# An antibody Fv against the helical face of a CopG domain protein

A glutamine stood out on the helical face of this target, a bacterial ribbon-helix-helix CopG domain-containing protein, as a polar side chain among alanine, tyrosine and leucine. A neighboring helix added valines and a row of glutamates to the site. All structures and changes in binding described here were computed by a model, and none was measured.

Target sequence: MKPAKIMSISLPPDMQKEVSSVAREERRTVSEVIREAFRQYMALRTVAEIRKQAKKKFGKKMPSLEQINNMVHEGRK

Starting Fv: VH: EVQLVQSGAELKKPGESLKISCKASGYSFLFRNIVWVRQMPGEGLEWMGSIYPIFNGSRYSLSFEGRVTFSVDKSTTTAYLQWSSLKVSDSAIYYCARRKYAGGGSATLDPWGQGTLVTVSS VL: DIVMTQSPSSLSASVGDRVTITCRASQSISNYLNWYQQKPGKAPKVLIYAASRLQSGIPSRFSGSGSGSHFTLTISSLQPEDFATYYCQESYGILSWTFGQGTKVEIK

Here is the predicted structure of the unmutated complex.
């Protein structure tokens, strides 16, 4: 596991409240909540980009959700 | 108390549109996926897809892509499932459920809504 | 999609029996496997998560085991309230989740 790097961000007040509430409810740090949300965002972006490129190159042939899931789980290691 | 409360039973005819709701309360709606699950009469549970409210990101199983649409209203913490044109084969109970972190990097569906019975007949 | 296959599809048992239900995944899913219970006319509820961890409020007679592609749910001593349908569900997917077809546990 790589050493964590620290960054500071600002959030709109309602978003900050939501993130803090989820962290409290799940007994997780704010950083853990944001990392999970970012992983989901990146997964959706990756699917959209792969489908766009596959459509250009291969017409109807698209990467499977299984292939995308495997990529995401490899990144969690 | 965390709750998902679904709209009431529907009796529809083929070709009609329908939008059913799932009102979430008691938790932070924005960062938790809402999952939709179909259960046909006498059958098992079938994952339809999910929506992630913070960026309105919908994902559909192959069986349902193009057949249904998910949406959310963040101000009322309500998720929606809709059809533009119902078929008799859409007759089923439809559940919403919250995807929740359960520990150890895993997630569960908890809680579930009470289900919405949709009956489509000529 | 990951295909989840349960066995048996149904079983009959008596109060006090030990019941074992199996679930197989079409690919390795590590320990990303949940078990749900559904009674007639009710929504499902979670029993086990991460293959073997007991959900808060669930009796200890329920246990789960397995990893990779083969999983089991065990009820050590069946009680009257345990007659229900049980589903496994993979939580490996970020974008999709699949249920097994279910196992109905009926009173003998």
């Amino acid at each position: 596991m790589k050493p964590a790097k620290i960054m500071s961000i600002s959030l709109p007040p309602d978003m900050q409240k939501e993130v803090s509430s989820v962290a409290r409810e799940e007994r997780r740090t704010v950083s853990e909540v944001i990392r999970e949300a970012f992983r989901q965002y990146m997964a959706l972006r990756t699917v959209a980009e792969i489908r766009k490129q596959a459509k250009k190159k291969f017409g109807k042939k698209m990467p499977s959700l299984e292939q995308i899931n495997n990529m995401v789980h490899e990144g969690r290691k | 108390e965390v709750q998902l409360v679904q709209s009431g039973a529907e009796l529809k005819k083929p070709g009609e549109s329908l939008k059913i709701s799932c009102k979430a309360s008691g938790y932070s709606f924005l960062f938790r996926n809402i999952v939709w699950v179909r259960q046909m009469p006498g059958e098992g549970l079938e994952w339809m897809g999910s929506i992630y409210p913070i960026f309105n990101g919908s994902r559909y199983s192959l069986s349902f892509e193009g057949r249904v649409t998910f949406s959310v209203d963040k101000s009322t913490t309500t998720a929606y499932l809709q059809w533009s044109s119902l078929k008799v084969s859409d007759s089923a109970i439809y559940y919403c459920a919250r995807r929740k972190y359960a520990g150890g990097g895993s997630a569960t569906l908890d809680p579930w809504g009470q289900g919405t019975l949709v009956t489509v007949s000529s | 999609d990951i295909v989840m296959t349960q066995s048996p599809s149904s079983l009959s048992a008596s109060v006090g029996d030990r019941v074992t239900i199996t679930c197989r995944a079409s690919q390795s899913i590590s320990n990303y496997l949940n078990w749900y219970q559904q009674k007639p006319g009710k929504a499902p509820k979670v029993l086990i998560y991460a293959a073997s961890r007991l959900q808060s409020g669930i009796p200890s007679r329920f246990s789960g085991s397995g990893s990779g592609s083969h999983f089991t749910l065990t009820i050590s001593s069946l009680q009257p309230e345990d007659f229900a349908t049980y589903y496994c569900q993979e939580s490996y997917g970020i974008l999709s989740w699949t249920f097994g077809q279910g196992t109905k546990v009926e009173i003998k």

Binder residues are marked HC (heavy chain) or LC (light chain), and unmarked residues belong to the target. Numbering is sequential along each chain. Each step mutated the running best, initially the starting Fv.

## The central glutamine and its flanks

Step 1, HC N33Y with LC G93N, was predicted to bind more weakly. HC N33 had hydrogen-bonded to target Q40, whereas LC G93 had made no stable contact. The variant could not be placed reliably, but a bulky tyrosine may have been unable to reproduce the pairing between two amides.

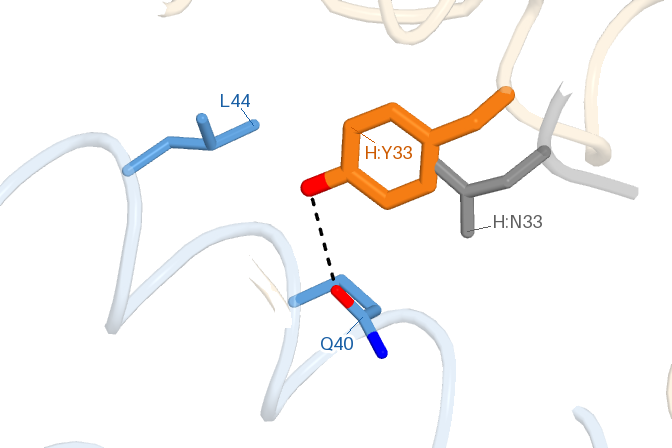
HC N33Y beside target Q40 and L44, with the old side chain in gray, the new one in orange and target residues in blue. Only one of the repeated predictions is pictured each time, with dashes for its possible hydrogen bonds; the text goes by what most predictions agree on, which may be fewer bonds.

Step 2 combined HC Y52N with LC Q27N/Y92L and gave a poorer predicted binder. The HC Y52 ring had rested against target A37 and Q40, and LC Y92 against H73, while LC Q27 had no regular partner. No dependable structure emerged. Asparagine plausibly offered too little surface to replace the heavy-chain ring.

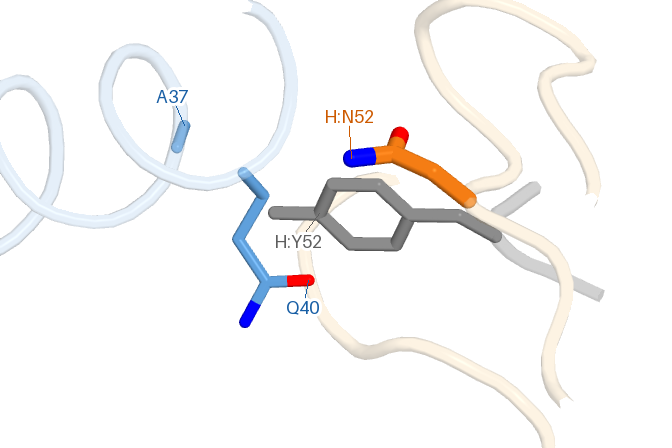
HC Y52N near target A37 and Q40.

## The valine patch and the acidic edge

In step 3, HC F29L/F31L/R32A was computed to be unfavorable. HC F31 had lain among target E18, V19, V22 and A37, and HC R32 had formed salt bridges with E25 and E26; HC F29 only grazed E18. The new contacts were uncertain, although alanine necessarily removed the charge that had complemented the glutamates.

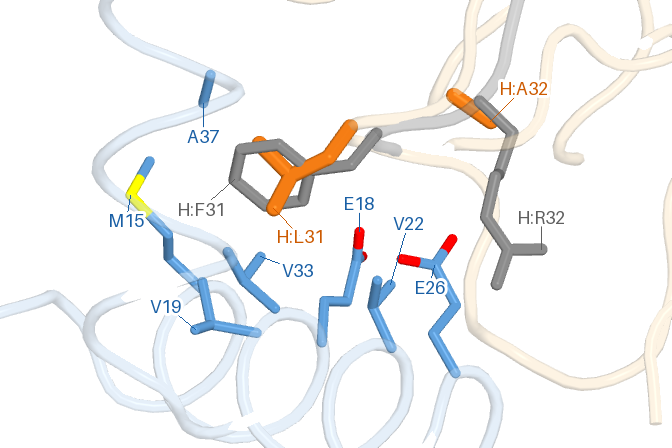
HC F31L/R32A with target E18, V19, V22, E26 and A37.

HC Y101I with LC L95G, step 4, was less likely to bind, by the model. HC Y101 had leaned on target E26 and R28, and LC L95 had covered the nonpolar L44 and V47. Glycine left no side chain for that job, but without a trustworthy pose the cost could not be assigned to either site.

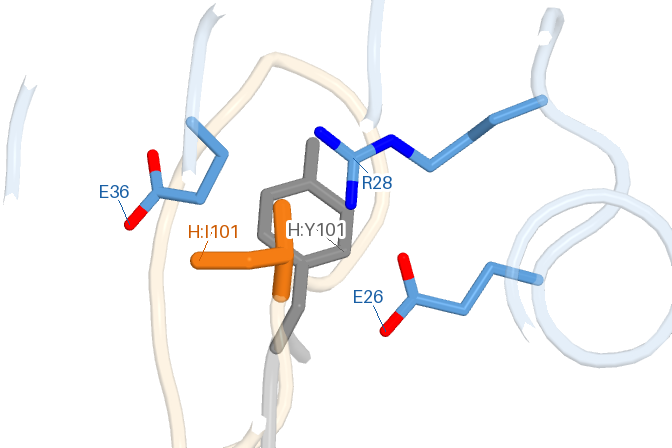
HC Y101I beside target E26, R28 and E36.

Step 5 introduced HC L30F/F31N/Y101L, which was predicted to be damaging. The original residues had met target E18, the patch around V19 and V22, and the E26 and R28 edge, respectively. The resulting arrangement was unresolved. A small polar asparagine facing valines was one likely liability.

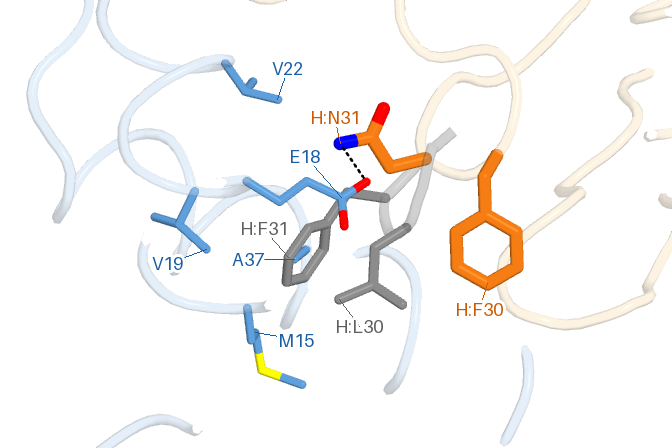
HC L30F/F31N near target M15, E18, V19, V22 and A37.

Step 6, HC F31W/Y52F, left predicted binding about the same and was not retained. HC W31 reached target M15 and V33 and hydrogen-bonded to E18, while HC F52 kept A37 and Q40, suggesting that the ring mattered more than the hydroxyl. Losses nearby may have offset the gains: HC S28 released E25, HC L30 left E18, and HC R32 traded its E25 salt bridge for one with E36.

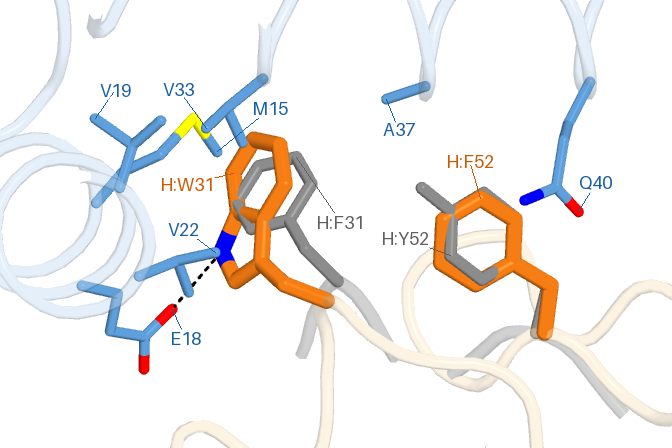
HC F31W/Y52F with target M15, E18, V33, A37 and Q40.

## Rings and charges across the site

Weaker binding was predicted for step 7, HC Y52Q/F55M with LC Y92L. These mutations removed rings that had touched target A37 and Q40, Y41, and H73, respectively. The model gave no firm placement. As in step 2, a polar amide may have been a poor substitute for the flat face of HC Y52.

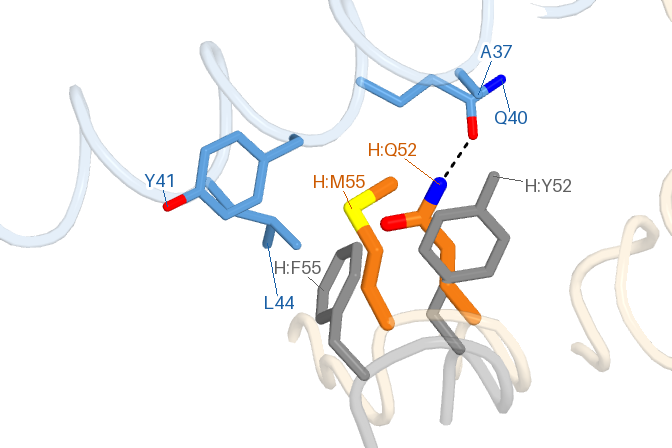
HC Y52Q/F55M beside target A37, Q40, Y41 and L44.

Step 8 paired HC Y101F with LC Y92F and was computed to be unfavorable, although only hydroxyl groups were removed. The earlier packing, against target E26 and R28 and against H73, did not explain this, and the new pose was uncertain. The charged surroundings of HC Y101 may have suited a ring with a polar tip.

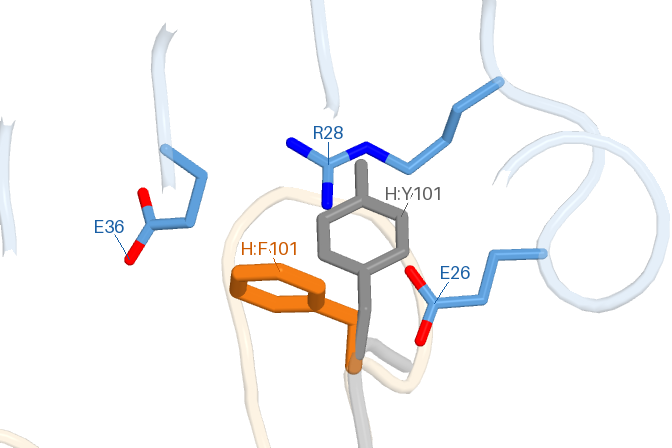
HC Y101F near target E26, R28 and E36.

HC F31M/Y52N/G105H made step 9 a poorer predicted binder. It removed the rings that had converged on target A37 and added bulk at HC G105, which had lacked a lasting contact. Loss of aromatic packing was a reasonable explanation, though no reliable structure was available to support it.

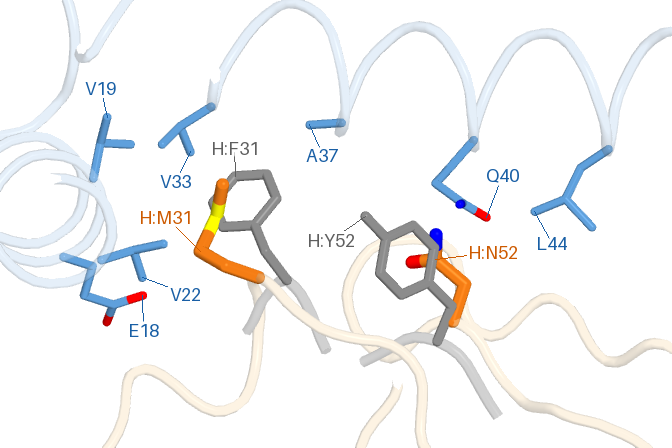
HC F31M/Y52N with target V19, V22, A37 and Q40.

In step 10, HC R32Y with LC I94L was predicted to be damaging. LC I94 had only brushed target Q40, A43 and R76, whereas HC R32 had paired with E25 and E26. The variant's geometry was unclear, but neutral tyrosine could not have kept those salt bridges. The starting Fv remained the running best.

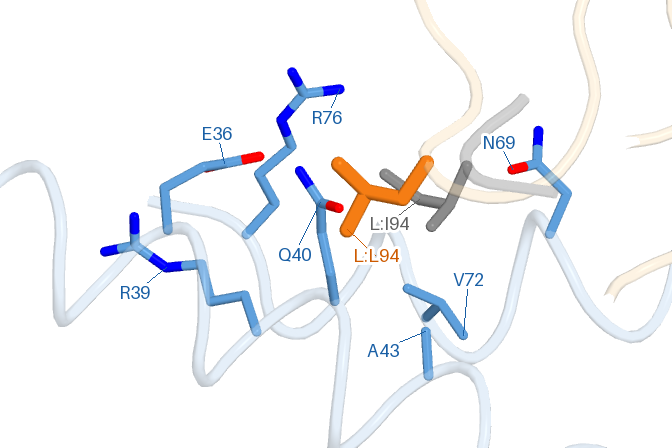
LC I94L among target R39, Q40, A43 and R76.

## Along the helix from E36 to R51

Step 11, HC R59F/A107H, was predicted to bind far more tightly and became the running best. HC R59 had contacted target L44, and the phenylalanine extended this to V47 and R51. HC H107 packed against and hydrogen-bonded to E36, where alanine had made no steady contact. A neutral ring probably suited the hydrophobic stretch beside R51 better than another positive charge, and histidine supplied a partner for an acid, but their contributions were not separated.

Nearby, HC L30 gained a backbone hydrogen bond to E18, HC I54 reached M15, and HC R32 took over the V22 contact from HC F31.

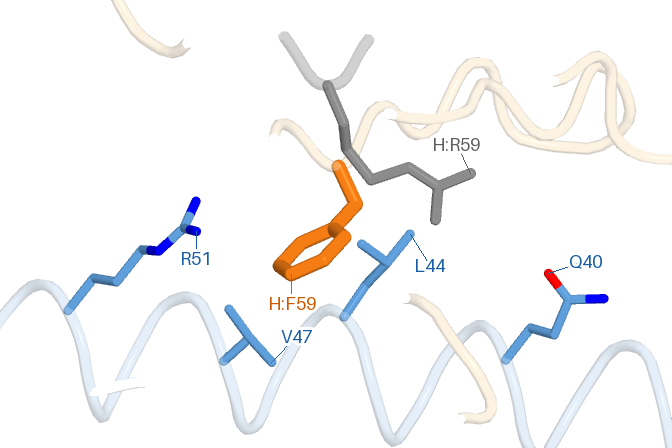
HC R59F beside target Q40, L44, V47 and R51.

Step 12, HC R32Y/F59R/R99K, yielded a much poorer predicted binder. It undid the new phenylalanine, removed the charge facing target E25 and E26, and altered HC R99, which had formed a salt bridge with E36. Lysine retained that charge without arginine's forked hydrogen-bonding group. With no credible pose, any of these changes could have contributed.

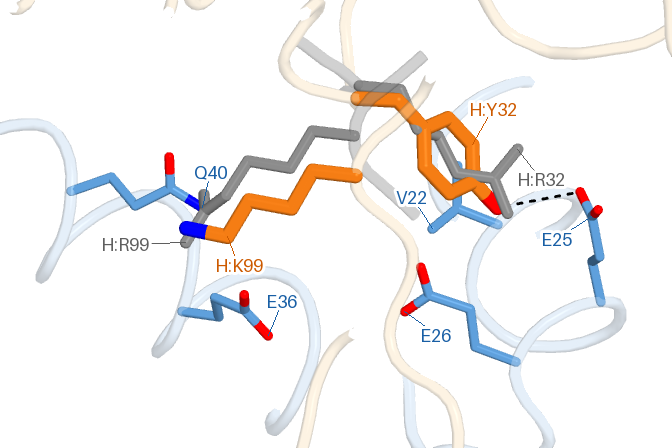
HC R32Y/R99K with target V22, E25, E26 and E36.

## CDR-H1 and the light-chain rim

HC F31Y with LC I94Q, step 13, was predicted to bind more weakly. HC F31 had contacted target M15, E18, V19, V33 and A37, but in a shifted pose the tyrosine met only E18 and V22, perhaps because its hydroxyl was costly to bury. LC Q94 replaced packing against Q40 with glancing contacts. HC L30 also lost E18, and HC I54 lost M15.

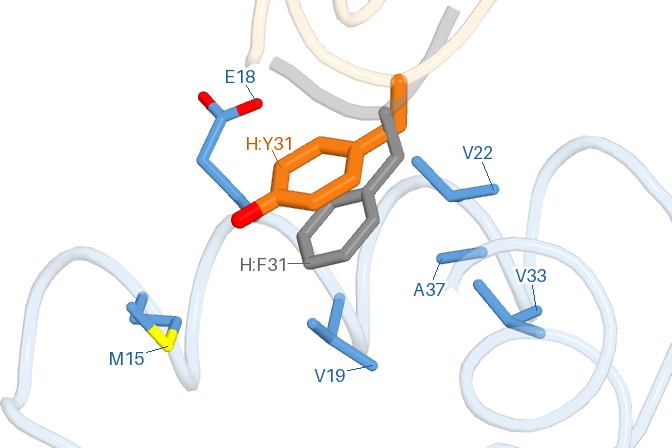
HC F31Y among target M15, E18, V19, V22, V33 and A37.

Step 14 joined HC S58A to LC Y92A, a pair predicted to be advantageous and carried forward. HC A58 skimmed target L44 as serine had, and LC A92 gave up H73, so that ring contact appeared dispensable. Elsewhere, HC Y101 gained a backbone hydrogen bond to E26. The contacts at the mutated positions did not themselves explain the improvement.

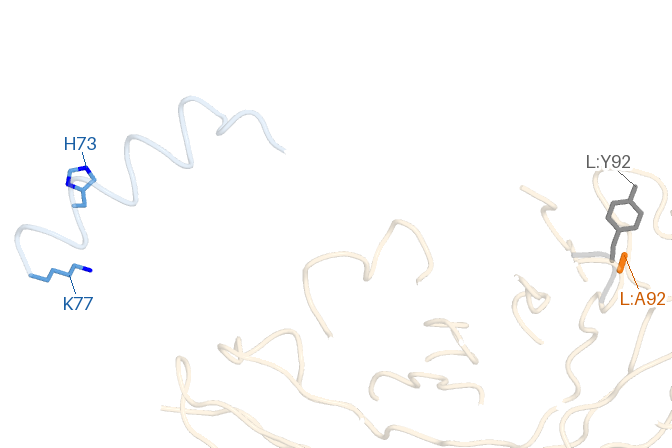
LC Y92A near target H73 and K77.

## CDR-H2 and the surrounding loops

In step 15, HC Y52W/Y101R was computed to be strongly unfavorable. HC W52 hydrogen-bonded to target Q40 and exchanged A37 for L44, while HC N33 lost its own bond to Q40. HC R101 gained a salt bridge with E36 but lost the backbone bond to E26 and lay near the positive R28. Repulsion and disrupted hydrogen bonds may have outweighed the additions, which included HC L62 against target S64 and L65.

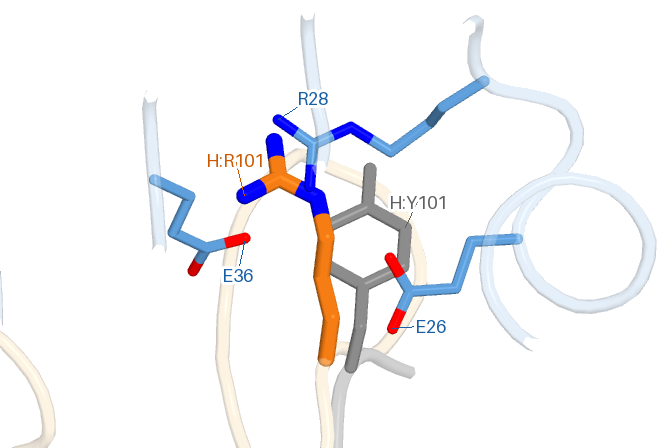
HC Y101R beside target E26, R28 and E36, with the old binder laid onto the new pose.

Step 16, HC F31W/I54H with LC L95F, was far less likely to bind, by the model. HC W31 made the same contacts as in step 6, and HC H54 scarcely reached target M15. LC F95 kept A43 but left L44 for N69, and LC D1 approached the like-charged E66. Backbone bonds from HC F29 to E18 and HC Y101 to E26 disappeared. Since tryptophan had been tolerated earlier, the other mutations or the combined bulk seemed likelier causes.

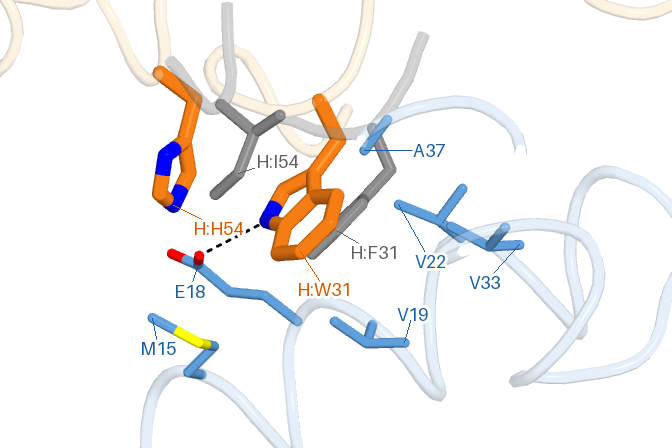
HC F31W/I54H with target M15, E18, V19, V22, V33 and A37.

Much weaker binding was predicted for HC F29I/F59A/R99L in step 17. HC I29 lost the backbone bond to target E18, HC A59 touched L65 instead of L44 and V47, and HC L99 could not pair with E36. The pose moved, bringing HC S28 onto E18 but separating HC R32 from E26 and HC Y52 from A37. Removing polar and hydrophobic anchors together probably allowed this drift.

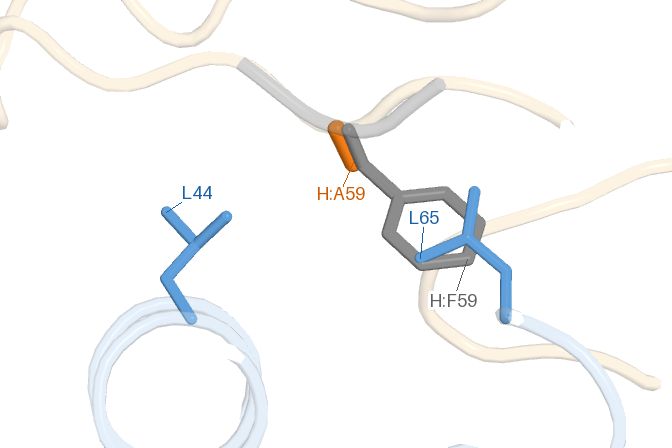
HC F59A near target L44 and L65, with the old binder laid onto the new pose.

Step 18, HC I54V/F55L/F59Y, produced a better predicted binder and was kept. HC V54 no longer reached target M15, HC L55 retained Q40 and Y41 without L44, and HC Y59 retained V47, also without L44. These reduced contacts did not account for the gain, but suggested that neither the reach of HC I54 nor the ring of HC F55 was essential.

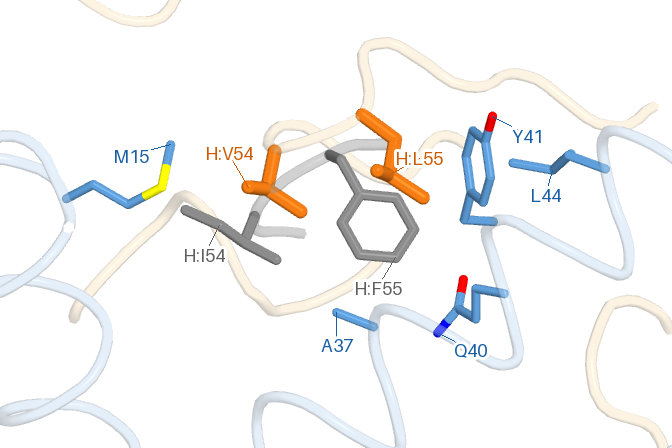
HC I54V/F55L beside target M15, Q40, Y41 and L44.

## The whole interface

The design from step 18 was the best overall, carrying HC I54V/F55L/S58A/R59Y/A107H and LC Y92A. It was a far better predicted binder than the starting Fv, and its interface was modelled with confidence.

Final Fv: VH: EVQLVQSGAELKKPGESLKISCKASGYSFLFRNIVWVRQMPGEGLEWMGSIYPVLNGAYYSLSFEGRVTFSVDKSTTTAYLQWSSLKVSDSAIYYCARRKYAGGGSHTLDPWGQGTLVTVSS VL: DIVMTQSPSSLSASVGDRVTITCRASQSISNYLNWYQQKPGKAPKVLIYAASRLQSGIPSRFSGSGSGSHFTLTISSLQPEDFATYYCQESAGILSWTFGQGTKVEIK

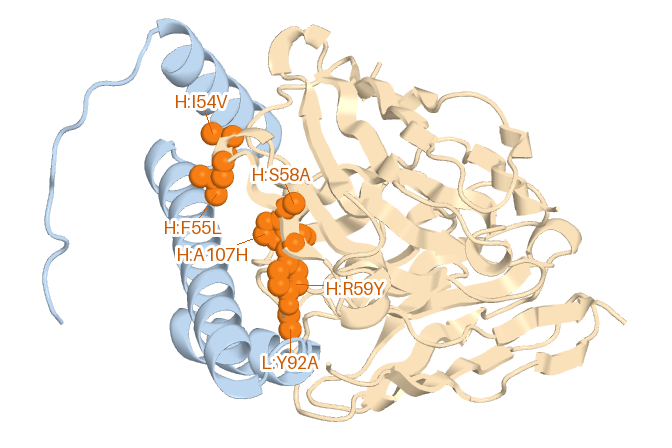
The whole final complex, with the target in pale blue, the binder in pale orange and side chains that differ from the start as orange spheres.

Because mutations always came in groups, preferences at single positions remained inferences. On the nonpolar surfaces, the predictions favored HC F31 against target V19, V22, V33 and A37, a tyrosine or phenylalanine at HC 52 over A37 and Q40, and an aromatic ring at HC 59 against V47. Aliphatic side chains sufficed at HC L55, LC I94 and LC L95, along the stretch from Q40 to L44.

On the polar surfaces, they favored HC R32 facing E25 and E26, HC N33 bonded to Q40, HC Y101 beside E26 and R28, and HC R99 and HC H107 toward E36. Framework HC E65 also paired with R51 in the final complex, while LC 92 could be small.

The predictions generally disfavored designs that put small or polar residues at HC 31, amides at HC 52, neutral residues at HC 32, or a positive charge beside target R28. Extra contacts alone were a poor guide: the better predicted binders kept the aromatic core and its surrounding polar pairings while tolerating smaller side chains at the margins.